# Substitutions in a minibinder against a ribonuclease P protein

The target is the protein component of ribonuclease P from Allopseudospirillum japonicum, part of the enzyme that matures the 5′ ends of tRNAs. The site spans an exposed β-sheet face and neighbouring helices and loops, mixing hydrophobic and basic side chains. The 63-residue binder covers it with two helices and a tail containing a short strand.

Target sequence: MTMPVVTYPFQPCQRLTKAAAYSRVFEQTQFKAFCSGILLLATPAAASGGCLNPQTKARLGLVIAKKHVRHAVRRNRLKRLIRNSFRLHQHQLPPLDIIALAVRGAGEIEDAKLQQQLVQAWARLAKQARQQQKTQRAQDAGSVK

Starting binder: QEFSEEELERMYDRLVDRFSELYEAEEESEEAEREFRRLAREFARFFELVARQKSSVLDVDFV

Modelled complex:
């Protein structure tokens, strides 16, 4: 038996790419986590037909108000930092659609500090989602088993 | 367009400041959770408005 290879992709199927997908997350937000200047909003993934890779279950979208981070270079650096953090921690996430929303103060925190806070934020989202799933499994078991 | 960029930016700021206020209160009640979700639904309407007006006030990762 060969050991599975763990990879850390960020493929198109791991991204929210349409306005409707973003609106759905905002409309149906169930989980949240805060970092300095960044608000994470999440809801269970809309469809099971995302990536076929069983190691990649969550999807990410990014929203930055230009007035908070005026220079495109700085916005792109912030986006890259958030995407890399998501990419490296994706395996601890259940199937979620996640928006990272830049709020007041975005881009002002040192990169290392933001990375540290993002690690904790992903874990908080996963914890909330697992608690919700335990409640749902209990309800389903009561009706079927 | 129905709203100027300045008006849209003010609407954005009001919404994100409300999110920040709820976070800073650190209240973990059912009422606080309902208010957070209500605010998120208000943001959904704002996001749709920005999209309909084709405004560039938001940098959204549509790729």
């Amino acid at each position: 038996m060969t050991m599975p290879v763990v990879t850390y992709p960020f493929q198109p199927c791991q991204r929210l790419t349409k306005a409707a997908a973003y609106s759905r997350v905002f409309e149906q937000t169930q989980f949240k986590a805060f970092c300095s200047g960044i608000l994470l909003l999440a809801t269970p993934a809309a469809a099971s037909g995302g990536c076929l890779n069983p190691q990649t279950k969550a999807r990410l979208g990014l929203v930055i108000a230009k007035k908070h981070v005026r220079h495109a270079v700085r916005r792109n650096r912030l986006k890259r930092l958030i995407r890399n953090s998501f990419r490296l921690h994706q395996h601890q996430l259940p199937p979620l659609d996640i928006i990272a929303l830049a709020v007041r103060g975005a881009g002002e925190i040192e990169d290392a500090k933001l990375q540290q806070q993002l690690v904790q934020a992903w874990a908080r989202l996963a914890k909330q989602a697992r608690q919700q799933q335990k409640t749902q499994r209990a309800q389903d078991a009561g009706s079927v088993k | 367009q129905e709203f100027s960029e300045e008006e849209l930016e003010r609407m954005y700021d009001r919404l994100v400041d409300r999110f920040s206020e709820l976070y800073e209160a650190e209240e973990e009640s059912e009422e606080a959770e309902r208010e957070f979700r209500r605010l998120a639904r208000e943001f959904a309407r704002f996001f749709e408005l920005v999209a309909r007006q084709k405004s560039s006030v938001l940098d959204v990762d549509f790729v």

No binder here has been made or assayed, and all structures and binding effects are computed. Each candidate is compared with the parent, the best design so far, and its substitutions carry forward only if it becomes the new parent.

## Helix 1 and the tail

The first candidate carries F19Y in helix 1, where the phenylalanine rests on target L39. Relative to the parent, F19Y makes the predicted interaction much weaker. The tyrosine still meets L39, while binder D61 loses a backbone hydrogen bond to target Y22. The added hydroxyl probably suits these nonpolar surroundings poorly.

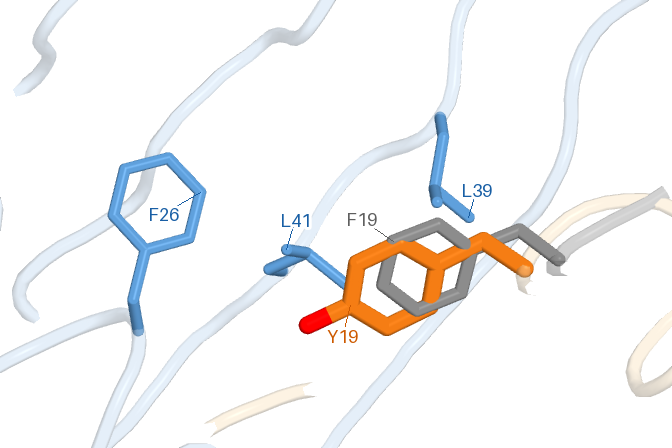
F19Y near target F26, L39 and L41, with the old side chain gray, the new one orange and target residues blue. Throughout, dashed lines are the polar contacts of just the one model drawn; a bond that most other predictions lack is treated as absent in the text.

D61Y replaces a tail aspartate that forms a salt bridge with target R83 and backbone hydrogen bonds with target Y22 and L62. The predicted result is far poorer binding. The tyrosine lies against target L62, K79 and R83, but the salt bridge and Y22 bond disappear. Packing apparently cannot replace a negative charge here.

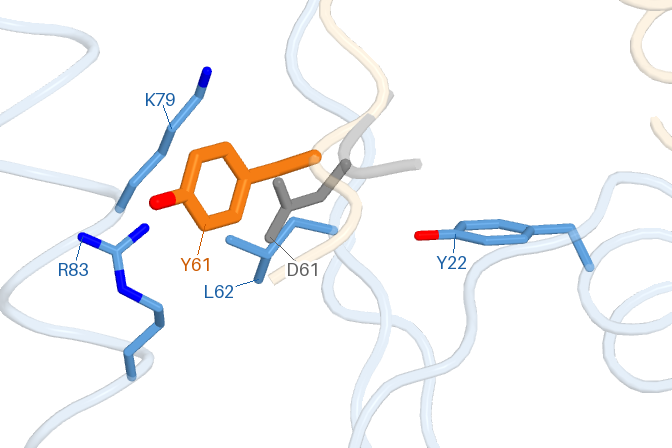
D61Y with target Y22, L62, K79 and R83.

S56Q alters the loop before the strand, where serine makes a backbone hydrogen bond to target K66. Introduced into this binder, S56Q is predicted to be about neutral. Glutamine keeps the bond, which plausibly does not need the serine side chain.

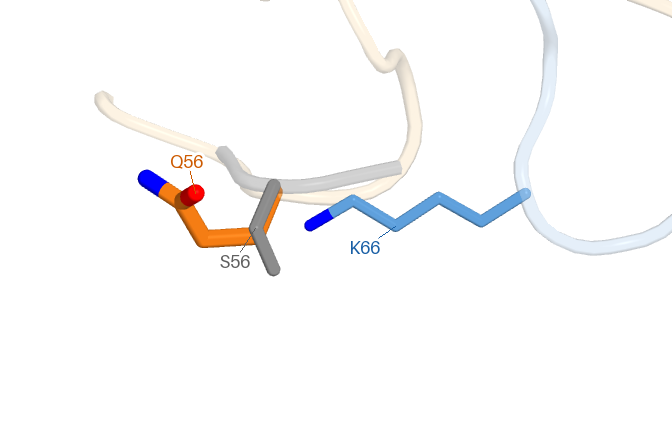
S56Q beside target K66.

L58I changes a strand leucine that sits against target V63 and A65. It makes the modelled interaction much weaker. Isoleucine reaches only A65, and binder D59 stops packing against target R75. The isomers are similarly hydrophobic, so branching nearer the backbone likely spoils the fit.

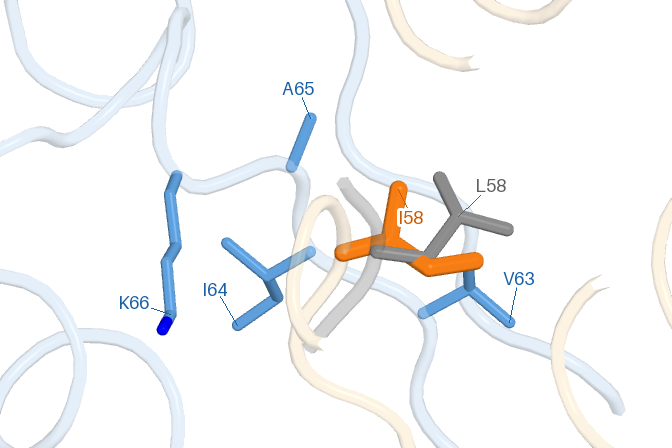
L58I with target V63, I64, A65 and K66.

F62D replaces a tail phenylalanine lying across target T17, K18, A19 and Y22. On balance, predicted binding is essentially unaffected. The aspartate only grazes target R15 and T17, suggesting that the ring contributes less than its broad contact implies.

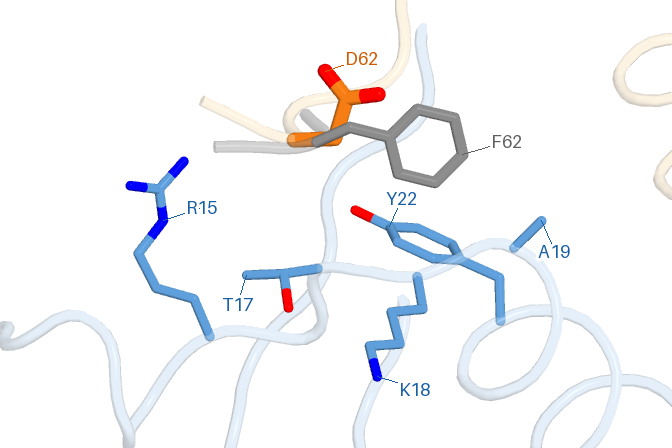
F62D near target R15, T17, K18, A19 and Y22.

## The helical face and adjoining strand

The next candidate combines D13T, F19I and V57M. Binder D13 forms a salt bridge with target K67 and a hydrogen bond with H68, F19 touches target L39, and V57 pairs backbones with target K66. Together, the substitutions are a predicted setback. M57 keeps the pairing, but T13 loses both polar links and I19 scarcely reaches L39. Either loss could be responsible.

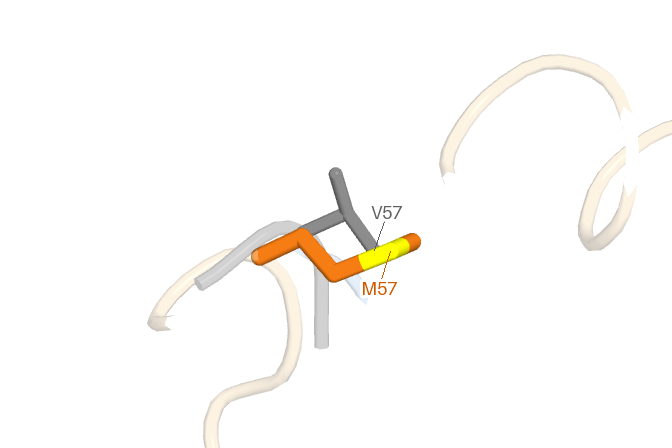
V57M, with no target residue near enough to be drawn.

Y23G, E33Q and A44I arrive together. In the parent, Y23 contacts target F34, E33 pairs with target K32, and A44 nestles against target F26 and E27. The combination makes the computed interaction much weaker. Glycine gives up most of the packing, glutamine loses the salt bridge, and isoleucine meets target S23 and E27 but not F26. Glycine may also destabilize helix 1, though the effects cannot be separated.

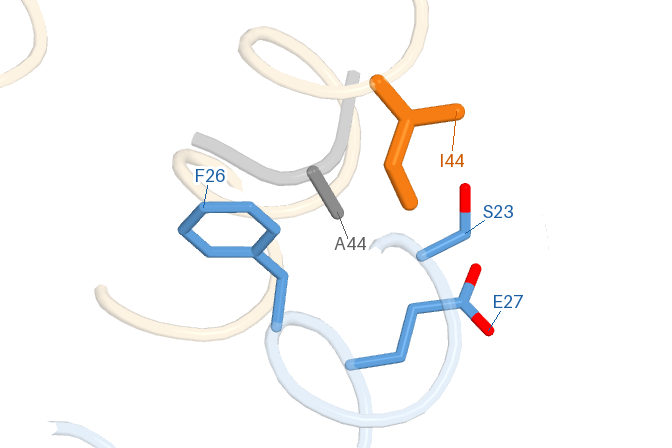
A44I with target S23, F26 and E27.

Another candidate carries A44P, R45N and V60P. Binder A44 touches target F26 and E27, R45 has no persistent partner, and V60 packs against target Y22 and V63. The predicted outcome is poorer binding. P44 makes only glancing contact, and neither N45 nor P60 engages the target steadily. Proline lacks a backbone NH and could distort both helix and strand.

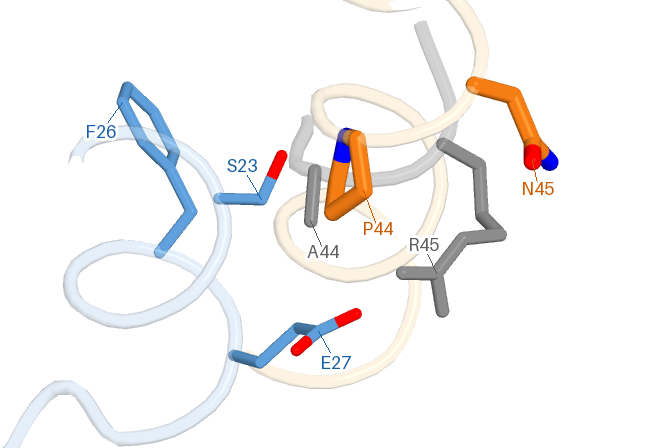
A44P and R45N near target S23, F26 and E27.

F36E replaces a helix 2 ring that contacts target T29, K32 and L41. In this binder, it is a large predicted setback. Glutamate gains a salt bridge with K32 but leaves T29 and L41. An exposed ion pair probably cannot repay the lost hydrophobic cover.

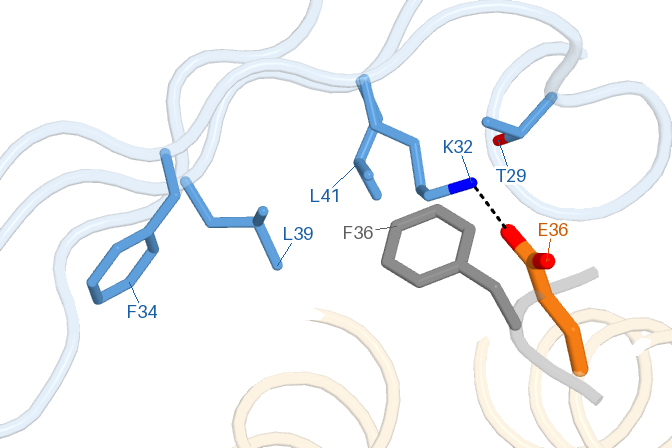
F36E with target T29, K32, F34, L39 and L41.

## The strand, its loops and helix 2

R41Y, D59I and F62V are combined next. Binder R41 lies against target E27, and F62 covers the patch around target Y22. Binder D59 pairs backbones with target I64 and forms salt bridges with R75 and K79. Relative to the parent, the predicted interaction is weaker. The binder shifts position, I59 has no lasting contact, and Y41 and V62 only brush the target. Losing the acidic anchor is a plausible but unisolated cause.

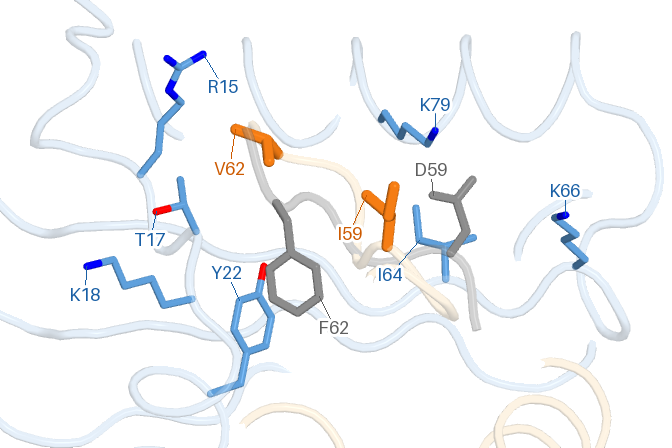
F62V and D59I near target R15, T17, K18, Y22, I64, K66 and K79.

F62V alone again removes the ring from target T17, K18, A19 and Y22. The net prediction is little change in binding. Valine retains K18 and Y22. Like F62D, this suggests a tolerant position, and it points to R41Y, D59I or the combination as the source of the preceding loss.

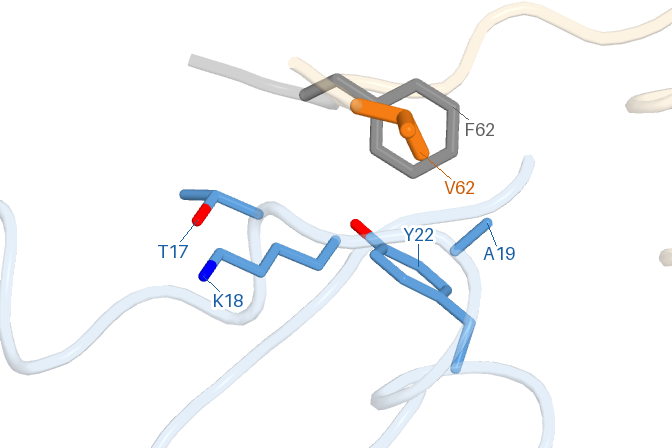
F62V with target T17, K18, A19 and Y22.

V60L enlarges the strand residue resting on target Y22 and V63. It is a setback for modelled binding. Leucine only skims target Y22 and L62 and loses V63. Valine's compact, strand-favoring shape probably fits better.

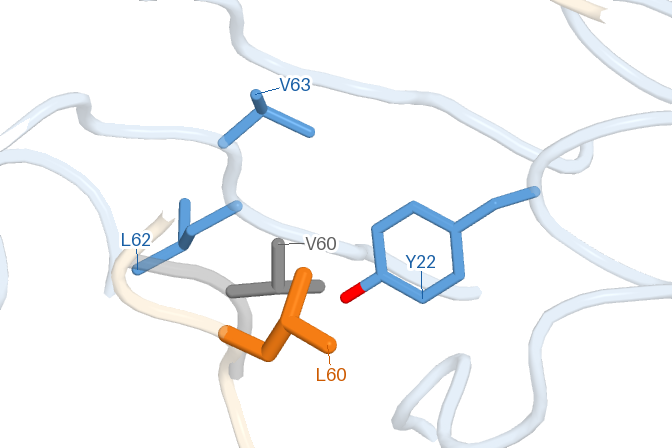
V60L with target Y22, L62 and V63.

S56I revisits the serine whose backbone bonds to target K66. It makes the predicted interaction much weaker. The bond survives, although binder V60 loses contact with target V63. Since glutamine is tolerated, a branched, nonpolar side chain may disturb the loop, but the contacts do not explain so large a loss.

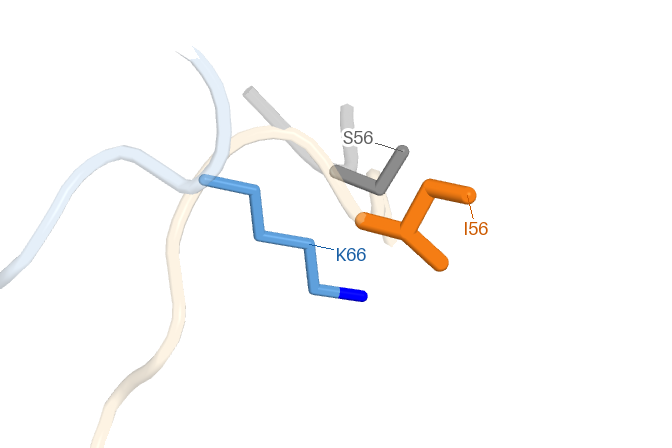
S56I beside target K66.

R37K, A44D and V60S form the next candidate. Binder R37 grazes target T29, A44 meets target F26 and E27, and V60 meets target Y22 and V63. Overall, predicted binding is far poorer. K37 still grazes T29, D44 hydrogen-bonds to target S23, and S60 keeps only V63. Binder F47 also loses target A19 and Y22. Polar groups at these nonpolar contacts may be costly, particularly an acid near target E27.

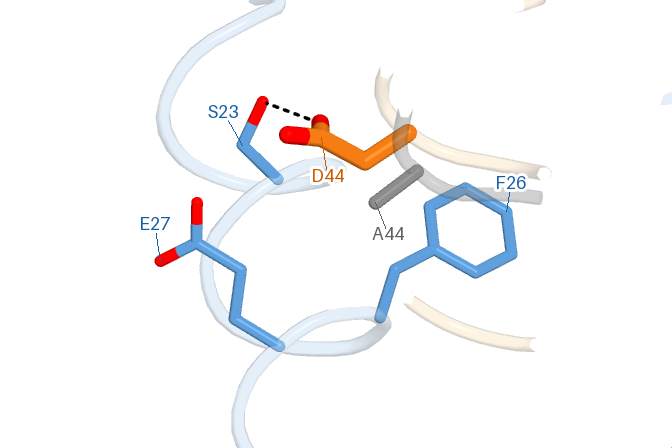
A44D with target S23, F26 and E27.

## Helix 1 and the acidic end of the tail

Y12I replaces a helix 1 tyrosine that packs against target A65, H68 and L101 and hydrogen-bonds to the backbone of target A102. Introduced into this binder, Y12I is a predicted improvement, and the candidate becomes the parent. Isoleucine barely reaches L101, but binder F19 gains contact with target K32, F34 and L41. Removing the bulky ring may let the helix settle differently on the sheet.

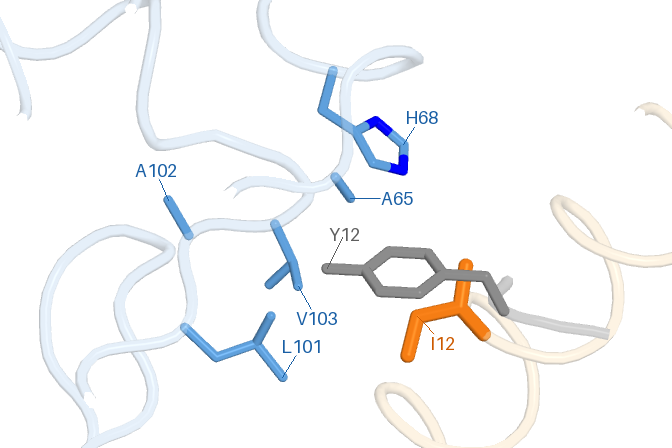
Y12I with target A65, H68, L101, A102 and V103.

D61N removes the charge from the aspartate that pairs with target R83, bonds to target Y22 and L62, and now also packs against L62. Relative to the new parent, the predicted interaction is much weaker. Asparagine retains only faint contacts, and binder F19 loses its recent gains. Because asparagine is nearly the same size as aspartate, this and D61Y together implicate the charge.

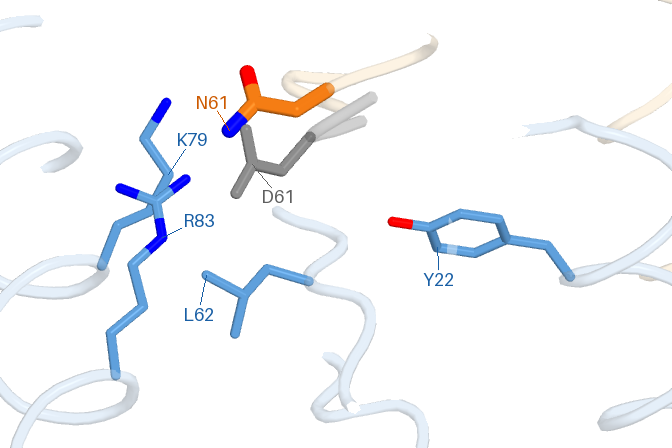
D61N with target Y22, L62, K79 and R83.

V16F, A32Q and A51M are introduced together. Binder V16 touches target V103, while binder A32 and A51 have no steady partners. The predicted result is improved binding, and all three substitutions are kept. F16 spreads across target F34, G37, V103 and R104, M51 reaches target A19, and Q32 remains out of steady contact. The added packing is a likely reason, although no single substitution can be credited.

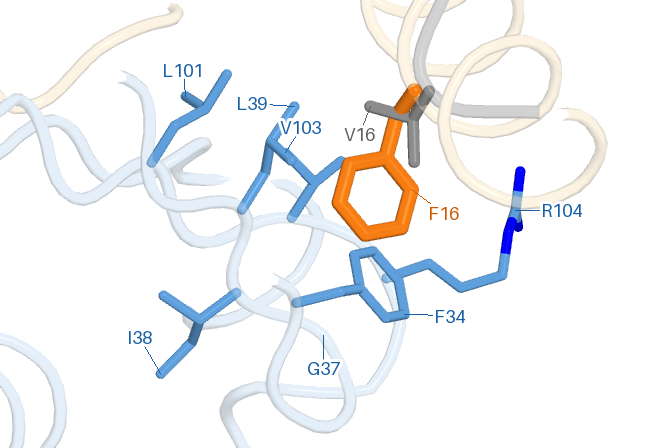
V16F with target F34, G37, I38, L39, L101, V103 and R104.

## The final complex

The best design carries Y12I, V16F, A32Q and A51M. It is predicted to bind far better than the starting binder, and its interface is modelled with confidence.

Final binder: QEFSEEELERMIDRLFDRFSELYEAEEESEEQEREFRRLAREFARFFELVMRQKSSVLDVDFV

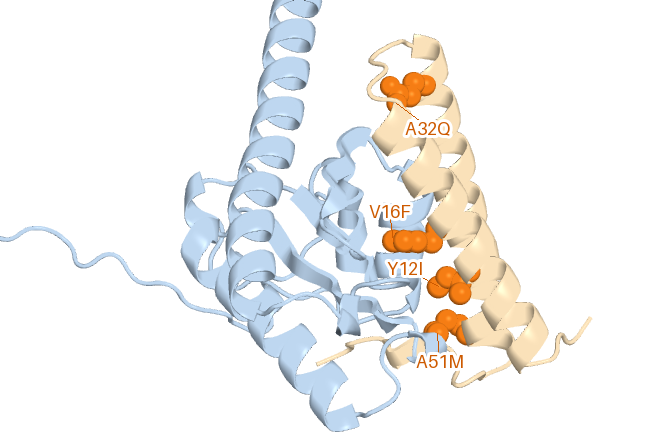
The final complex, with the target pale blue, the binder pale orange and side chains that differ from the start as orange spheres.

## What this target wants

The predictions favor a strand paired with the target's sheet edge and flanked by complementary charge. Binder D61 should stay acidic opposite target R83. Binder D59, facing target R75 and K79, probably should too, though it is only changed in combination. The strand's packing depends on shape, favoring leucine at binder position 58 and valine at 60.

On the helices, the predictions favor phenylalanine at binder positions 19 and 36, and isoleucine over tyrosine at 12. Binder F16 and M51 are supported only as part of a group, and alanine at 44 only by combinations that replace it. Binder F43 and F47 cover target F26 but are never varied.

Binder position 62 tolerates aspartate or valine, and 56 accepts glutamine but not isoleucine. The modelled results argue against neutralizing the tail's acids, putting polar groups into hydrophobic contacts, or assuming that a similar side chain will fit equally well.